Mutating a minibinder against a TIGR01244 family phosphatase

The target is a TIGR01244 family phosphatase from Rhodobacterales.

Target sequence: MRIKRLNGMFTVATQLEPSKIQKVAEKGYKTIICNRPNGEGADQPGFDEITRIASKFGLKTVYIPIQLGGASAADHAAFARAIEEMPKPILAYCRSGTRSATLWSHWEQEMSAHQGREQRVDAMQAGGLAPGNTSIDGRRALTPTRGGAPQRPREGDVTEMRRRA

Starting binder sequence: QSLADIEREIIQMIADIIILLEIFKSLMESGELYDAVHQFIISEFREMLMEELQELIELIKEFIKAKEQQ

Folding the sequences together gives this model.
Amino acid sequence: MRIKRLNGMFTVATQLEPSKIQKVAEKGYKTIICNRPNGEGADQPGFDEITRIASKFGLKTVYIPIQLGGASAADHAAFARAIEEMPKPILAYCRSGTRSATLWSHWEQEMSAHQGREQRVDAMQAGGLAPGNTSIDGRRALTPTRGGAPQRPREGDVTEMRRRA
Amino acid sequence: QSLADIEREIIQMIADIIILLEIFKSLMESGELYDAVHQFIISEFREMLMEELQELIELIKEFIKAKEQQ
Repeated sequence: MRIKRLNGMFTVATQLEPSKIQKVAEKGYKTIICNRPNGEGADQPGFDEITRIASKFGLKTVYIPIQLGGASAADHAAFARAIEEMPKPILAYCRSGTRSATLWSHWEQEMSAHQGREQRVDAMQAGGLAPGNTSIDGRRALTPTRGGAPQRPREGDVTEMRRRA
Repeated sequence: QSLADIEREIIQMIADIIILLEIFKSLMESGELYDAVHQFIISEFREMLMEELQELIELIKEFIKAKEQQ
């Protein structure tokens, strides 16, 4: 079994064998996500067998199978809920780890894009303080200009979503 | 290992490689290649793509060899 750690909380792996589940628990993982549809490969361990053994070691399991066509919007939504709500660190697997990594990549890019939009909105509000200058004390420059809402929303949103795991 | 099992595995590998290639295509089309998140994804997924391609090459060689023995 090969593994690749994508960050401190999320690891992808090749097919998880039942005999490796004890080692996965010993390494401190708390949740296993299966992204491989049952019956995809010859001699593939079933998700029910993985779950049964994982439960003996106190590991949570989630089944989010990704079919040949790739992840649907529903698959991405299920993955986002799992990565945000399940105990960490998480090990996700498919045949090679590729589908698991692409789900994570989509989620991470969505979080980064959301954070970037909030940062741009905050910068516009701070910069729009200046009819002609930028104020560090927030928006209310002596000649306010660029619209906006009160600041500060974004980092909290990302953190709150991750805490809901 | 049957020819059907090898062929099925080749199809699964090709499907996973297509997913990786679509991500690279999307990143290149966005023009955001220098964003830190995009750079990390490119680096890690390049390694995964190379591993998939190497394994696919070896499996195709195995398939051809098995086909010749049929």

All structures and binding effects described here are computed, and none has been measured.

1. What does H38S/F45S, in helix 2 of the starting binder, do to binding? Predicted binding is much weaker. Phe45 rests against the target's Ala101, Thr102 and Ser105, while His38 only grazes target Gln109. Neither serine holds a contact, and the binder changes position. Losing the aromatic ring is the likelier cause, though the two mutations are not separated here. The starting design remains the current lead.

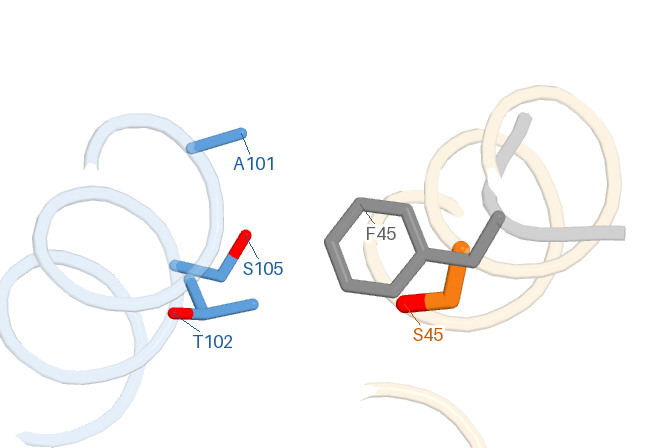
F45S beside Ala101, Thr102 and Ser105, with the old side chain in gray, the new one in orange and the target's residues in blue. These views use one predicted model apiece and draw its polar contacts as dashes; the discussion ignores those that don't recur across predictions.

2. How does L20F, in helix 1, compare with the current lead? This mutant is predicted to bind far more weakly. Leu20 lies against the target's Thr98, and phenylalanine reaches Thr102 as well. But the binder moves, and its Phe45 loses Thr102 while its Met48 trades Thr98 for Val12. The ring seems to fit poorly here, gaining contact at its neighbors' expense.

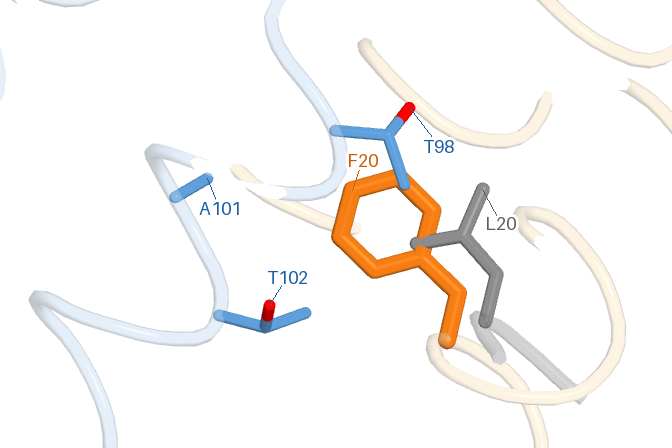
L20F with target residues Thr98, Ala101 and Thr102.

3. What follows from I19M, also in helix 1? The mutation is expected to enhance affinity. Ile19 meets only the target's Thr102, whereas methionine keeps that contact and extends to Ile66 and Arg99. A longer, flexible nonpolar chain probably fills space that branched isoleucine cannot reach. As the binder resettles, its Ile23 gains target Ser105 and its Ile41 moves from Gln109 to Trp104. This mutant becomes the current lead.

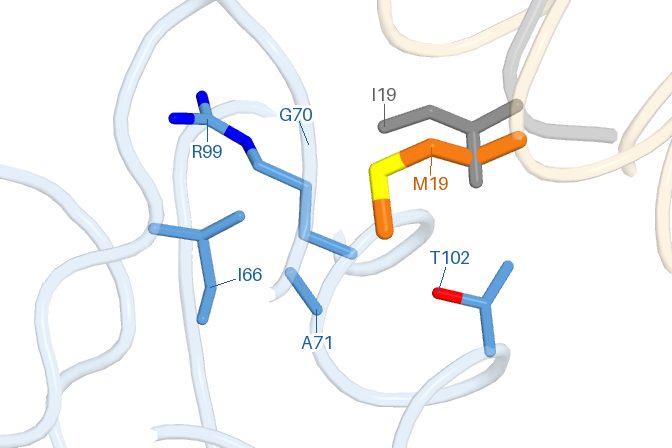
I19M among the target's Ile66, Gly70, Ala71, Arg99 and Thr102.

4. How does the binder respond to F45H in helix 2? Predicted binding is far weaker. Histidine makes a hydrogen bond to the target's Ser105 but gives up phenylalanine's packing against Ala101 and Ser105. The binder shifts, and its Ile41 comes away from target Trp104. A hydrogen bond appears to be poor payment for the loss of a nonpolar ring at this site.

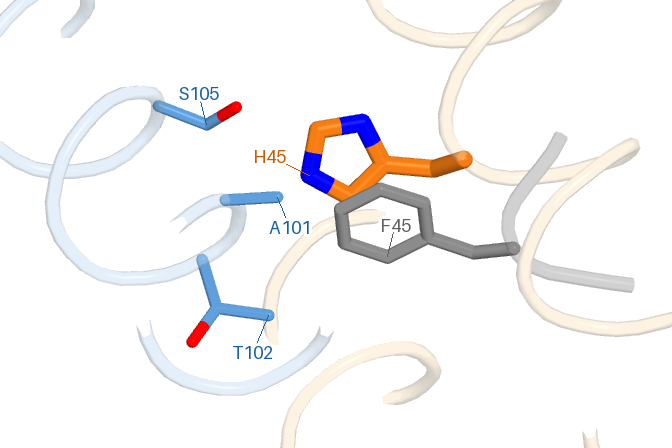
F45H facing Ala101, Thr102 and Ser105 of the target.

5. What happens when E44K/E55R reverses two charges in helix 2? The pair is expected to reduce affinity sharply. Glu44 forms a salt bridge with the target's Lys4, and Glu55 with its Arg2 and Arg95. In the mutant, Lys44 lies against Leu6 instead, Arg55 sits near the like-charged Arg2, and the displaced binder loses the link from its Asp16 to target Arg99. This basic surface probably disfavors positive partners, although each mutation's share is unknown.

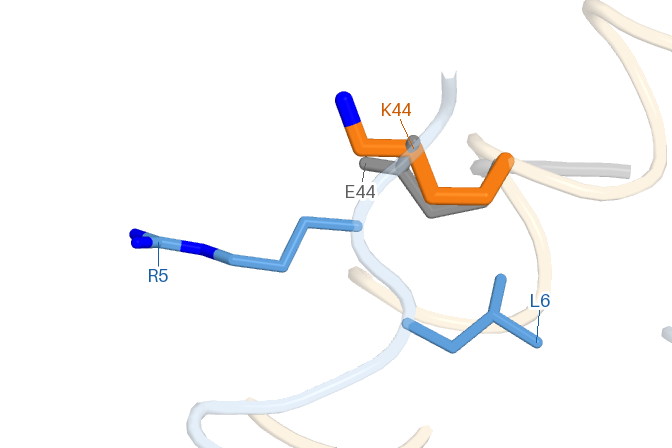
E44K near target Arg5 and Leu6, with the old binder overlaid on the new pose.

6. How does L27S/F45W, with a mutation in each helix, fare? It is predicted to bind much more weakly. Leu27 only brushes the target's Gln109, and serine has no lasting contact. Trp45 keeps Ala101 but loses Ser105, and the binder moves so that its Met19 leaves target Ile66. Tryptophan may be too bulky for the phenylalanine site, but Ser27 could also contribute.

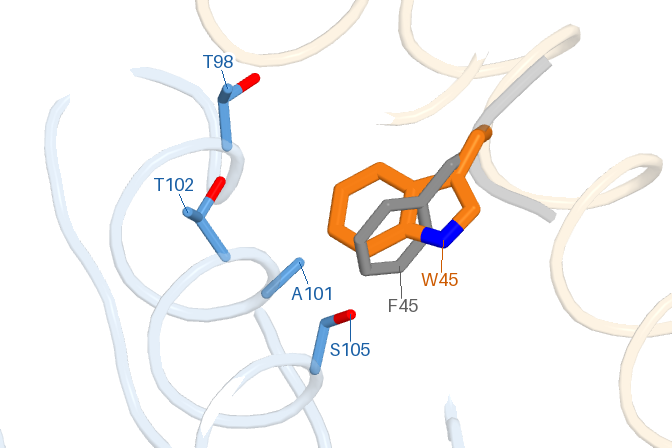
F45W alongside the target's Thr98, Ala101, Thr102 and Ser105.

7. What is the effect of D16A in helix 1? Predicted binding becomes much weaker. Asp16 forms salt bridges with the target's Arg95 and Arg99 and nestles against Thr98, whereas alanine retains only the Thr98 contact. The binder also slips, pulling its Met19 off target Ile66 and Thr102. The carboxylate probably anchors this helix by pairing with the arginines.

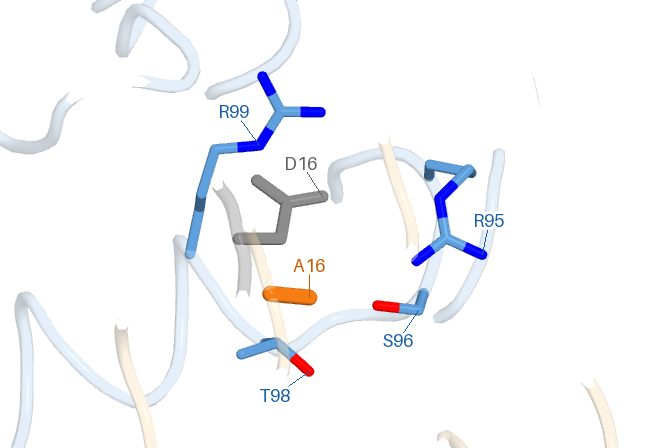
D16A with target residues Arg95, Ser96, Thr98 and Arg99.

8. Where does F45Y/E47D, in helix 2, stand against the current lead? It is predicted to bind more weakly. Tyrosine preserves the contacts with the target's Ala101 and Ser105 and adds Leu6, but the shorter Asp47 loses the salt bridge that Glu47 makes to target Lys4. The binder shifts, and its Phe40 leaves Leu6. The added hydroxyl, the shortened acid or both could be responsible.

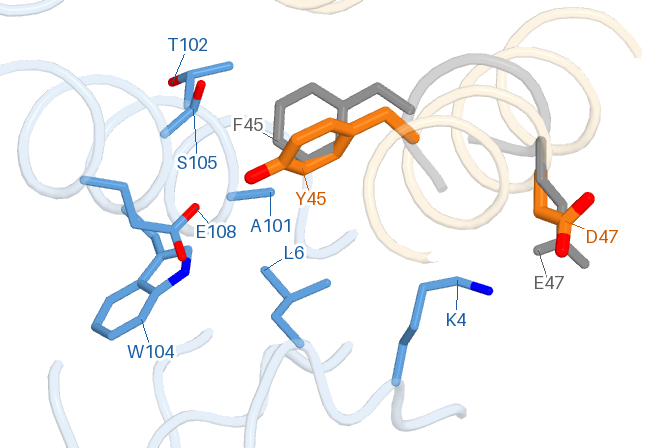
F45Y/E47D with the target's Lys4, Leu6, Ala101, Thr102, Trp104, Ser105 and Glu108.

9. What comes of pairing mutations in helices 1 and 2 as L20A/E55Q? A large drop in affinity is expected. Alanine hardly reaches the target's Thr98 and Thr102, both of which Leu20 covers in the current lead. Neutral Gln55 cannot make the salt bridges of Glu55 to target Arg2 and Arg95. The binder moves, and with packing and charge removed together, neither loss can be singled out.

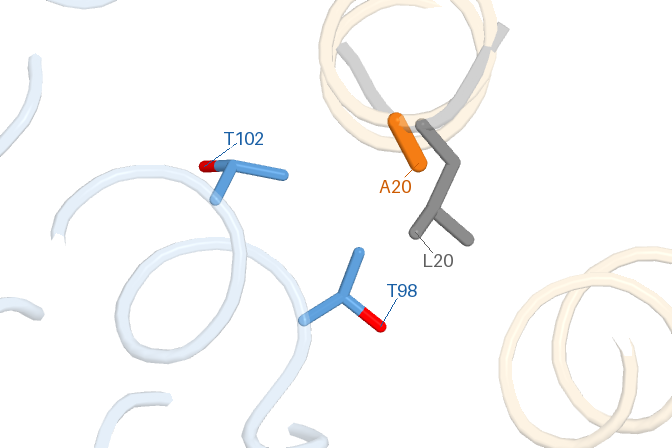
L20A opposite target Thr98 and Thr102.

10. How does E52V in helix 2 affect binding? This mutant is predicted to bind far more weakly. Glu52 makes a salt bridge to the target's Arg95 and hydrogen bonds to Ser96 and Thr98, none of which valine can form. Arg95 now pairs with the binder's Glu9 instead of its Asp16. The binder stays in place, which suggests that the cost is local: a nonpolar group now faces polar partners.

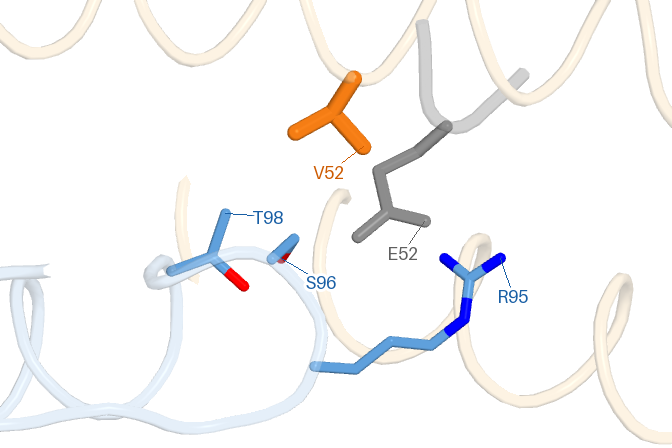
E52V next to the target's Arg95, Ser96 and Thr98.

11. What does L27H/M48F, one mutation per helix, do? Predicted binding is weaker. His27, like leucine, only skims the target. Phe48 keeps methionine's contacts with the target's Lys4, Gly97, Thr98 and Ala101 and adds Val12, while the binder's Glu44 loses its packing against Lys4. A rigid ring may fit less comfortably than methionine, but the contacts do not clearly explain the result, and neither mutation is tested alone.

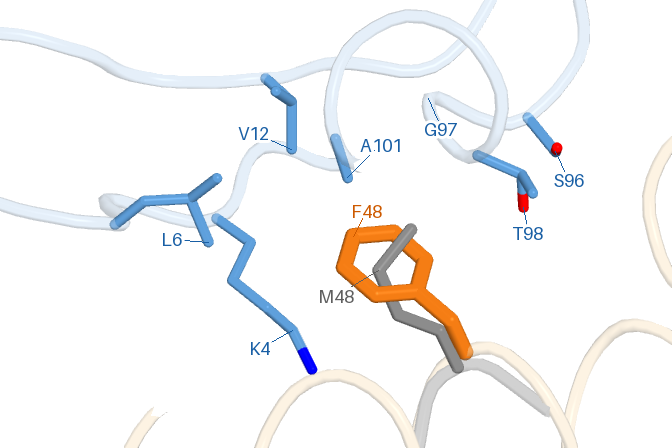
M48F amid target Lys4, Leu6, Val12, Ser96, Gly97, Thr98 and Ala101.

12. How does Q12V/E32R, in helix 1 and the connecting loop, compare? It is predicted to bind more tightly. Gln12 touches the target's Glu40 and Arg99, while valine keeps Glu40 and exchanges Arg99 for nonpolar Leu68. Glu32 has no regular partner, but Arg32 forms a salt bridge with target Glu108. The binder adjusts, and its Met19 gains target Gly70. Hydrophobic contact and charge pairing may each help. Both mutations join I19M in the current lead.

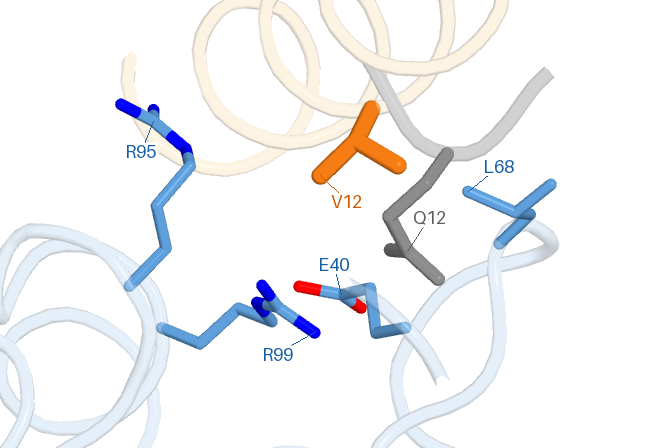
Q12V with Glu40, Leu68, Arg95 and Arg99 of the target.

13. What results from E44T/E52D in helix 2? Predicted binding is about the same. Thr44 still touches the target's Lys4 without a salt bridge, and the binder's Glu51 picks up that pairing as the complex rearranges. Asp52 keeps the hydrogen bond to target Thr98 but loses Ser96 and Arg95, which again switches from binder Asp16 to Glu9. Nearby acids may be compensating, and the retained hydrogen bond may be what sets aspartate apart from valine. Neither mutation is kept.

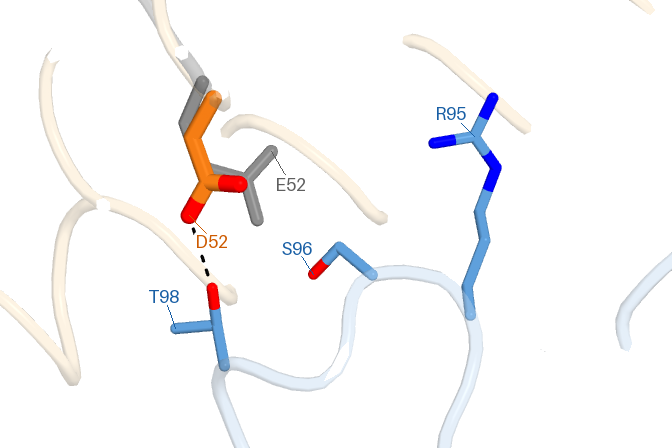
E52D beside target residues Arg95, Ser96 and Thr98.

14. What does E9L in helix 1 mean for binding? Affinity is expected to stay essentially level. Glu9 has no consistent partner in the current lead, and leucine makes only glancing contact with the target's Arg95. The binder's Ile11 regains a contact with target Leu68, to no evident benefit. Position 9 seems peripheral, and the current lead stands.

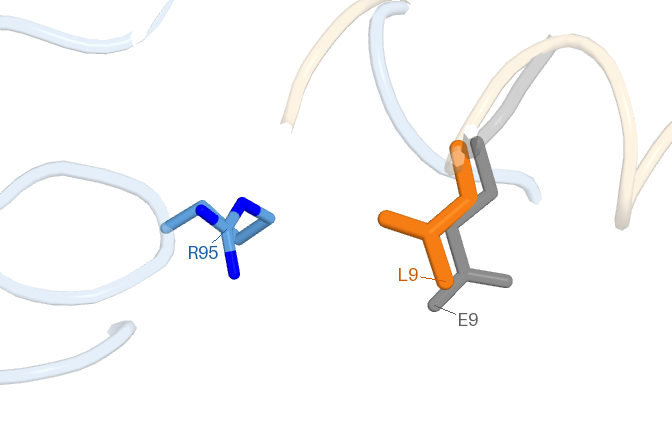
E9L near the target's Arg95.

15. How does the helix 1 mutant I23T/L27Y fare? It is predicted to bind about as tightly as the current lead. Ile23 lies against the target's Thr102, Ser105 and His106, which the smaller threonine mostly relinquishes. Tyr27 keeps leucine's contact with target Gln109, adds Ser105 and makes a hydrogen bond to Glu108. A loss and a gain may cancel, or both may be minor. The pair is not carried forward.

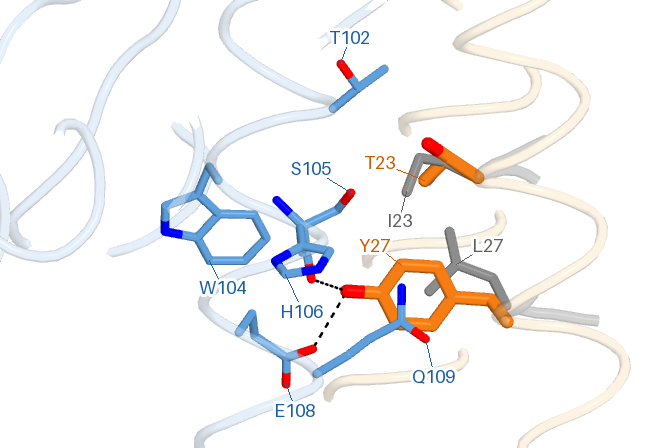
I23T/L27Y along target Thr102, Trp104, Ser105, His106, Glu108 and Gln109.

16. What happens with L20H in helix 1? The mutation is expected to reduce affinity greatly. Histidine keeps the target's Thr98 but loses Thr102, and the binder is displaced, separating its Met19 from target Ile66 and its Ile23 from Ser105. Taken with the phenylalanine and alanine mutants, this suggests that the site suits a medium-sized aliphatic side chain.

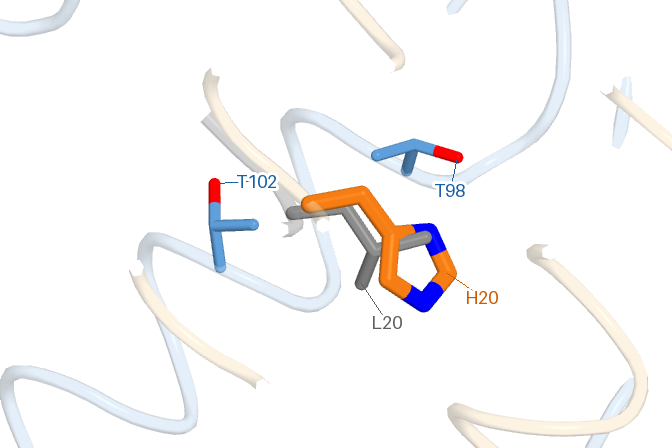
L20H facing the target's Thr98 and Thr102.

17. What is the outcome of F45A in helix 2? Predicted binding is far weaker. In the current lead, Phe45 touches the target's Leu6, Ala101 and Ser105, and alanine holds none of them. The binder shifts, its Ile41 leaves target Trp104, and its Arg32 parts from Glu108. Since smaller, larger and more polar replacements all appear in mutants with weaker predicted binding, both the size and the nonpolar character of phenylalanine probably matter.

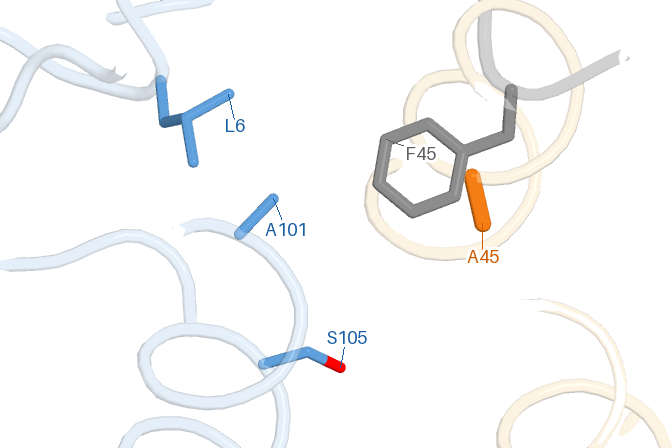
F45A with target residues Leu6, Ala101 and Ser105.

18. How does V37K in helix 2 compare with the current lead? Little change in affinity is expected. Neither valine nor lysine keeps a stable contact with the target here. The salt bridge between binder Arg32 and target Glu108 disappears without a clear penalty, which cautions against crediting it alone for the gain from Q12V/E32R. Val37 is retained.

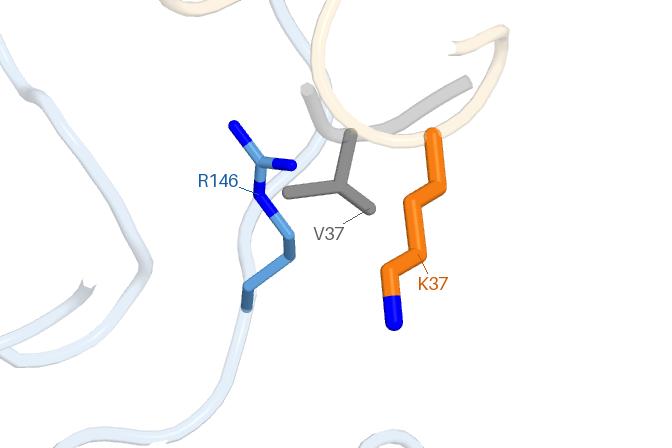
V37K and the target's Arg146, with the old binder overlaid on the new pose.

19. What does F40H in helix 2 do? Predicted binding is roughly unchanged. Phe40 rests against the target's Leu6, whereas histidine makes a hydrogen bond to the backbone of Arg5, and the binder's Glu51 gains a salt bridge to target Lys4. These polar contacts may offset the lost packing, a trade that the same substitution does not achieve at position 45. The current lead keeps Phe40.

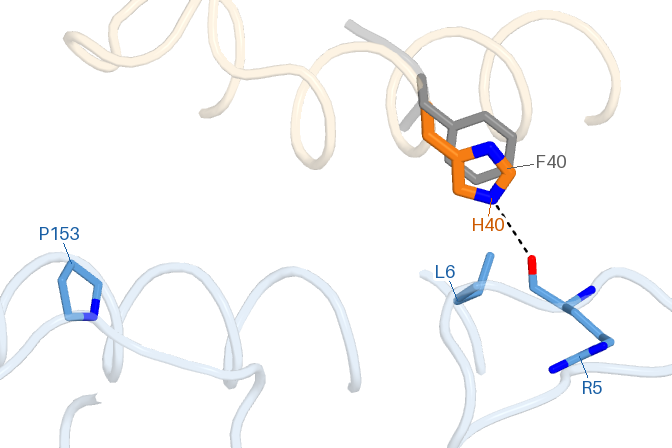
F40H near Arg5, Leu6 and Pro153 of the target.

The best design overall is Q12V/I19M/E32R. It is predicted to bind much more tightly than the starting binder, and its interface is modelled with confidence.

Final binder sequence: QSLADIEREIIVMIADIIMLLEIFKSLMESGRLYDAVHQFIISEFREMLMEELQELIELIKEFIKAKEQQ

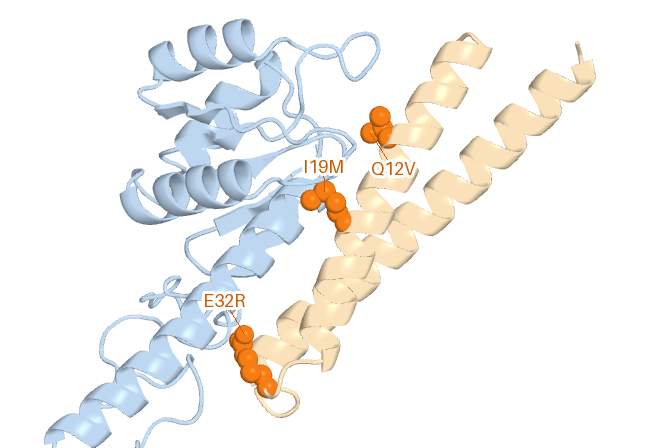
The whole final complex, with the target in pale blue, the binder in pale orange and the side chains that differ from the start as orange spheres.

Against this target, the predictions favor a binder with closely fitted nonpolar side chains along the helix that carries target Thr98, Ala101, Thr102 and Ser105. On the binder, that means phenylalanine at 45, leucine at 20 and probably methionine at 48. Methionine at 19 extends the packing to target Ile66 and Gly70. Valine at 12, against target Leu68, and arginine at 32, by target Glu108, are favored as a pair.

The predictions also favor acids facing the target's basic residues. The binder's Asp16 pairs with Arg95 and Arg99, and position 52 appears to need a side chain that can hydrogen-bond to Thr98, with glutamate also reaching Ser96 and Arg95. Binder Glu44, Glu47 and Glu55 meet target Lys4, Arg2 and Arg95, although their individual worth is untested and Glu44 looks replaceable. Binder positions 9, 37 and 40 tolerate the substitutions tried, as do 23 and 27 together.

The changes to avoid are shrinking, enlarging or adding polarity to the side chains at 20 and 45, putting nonpolar residues at 16 or 52, and turning positive charges toward the target's Lys4 and Arg2. An added contact is no guarantee of stronger predicted binding, especially when neighboring residues lose theirs.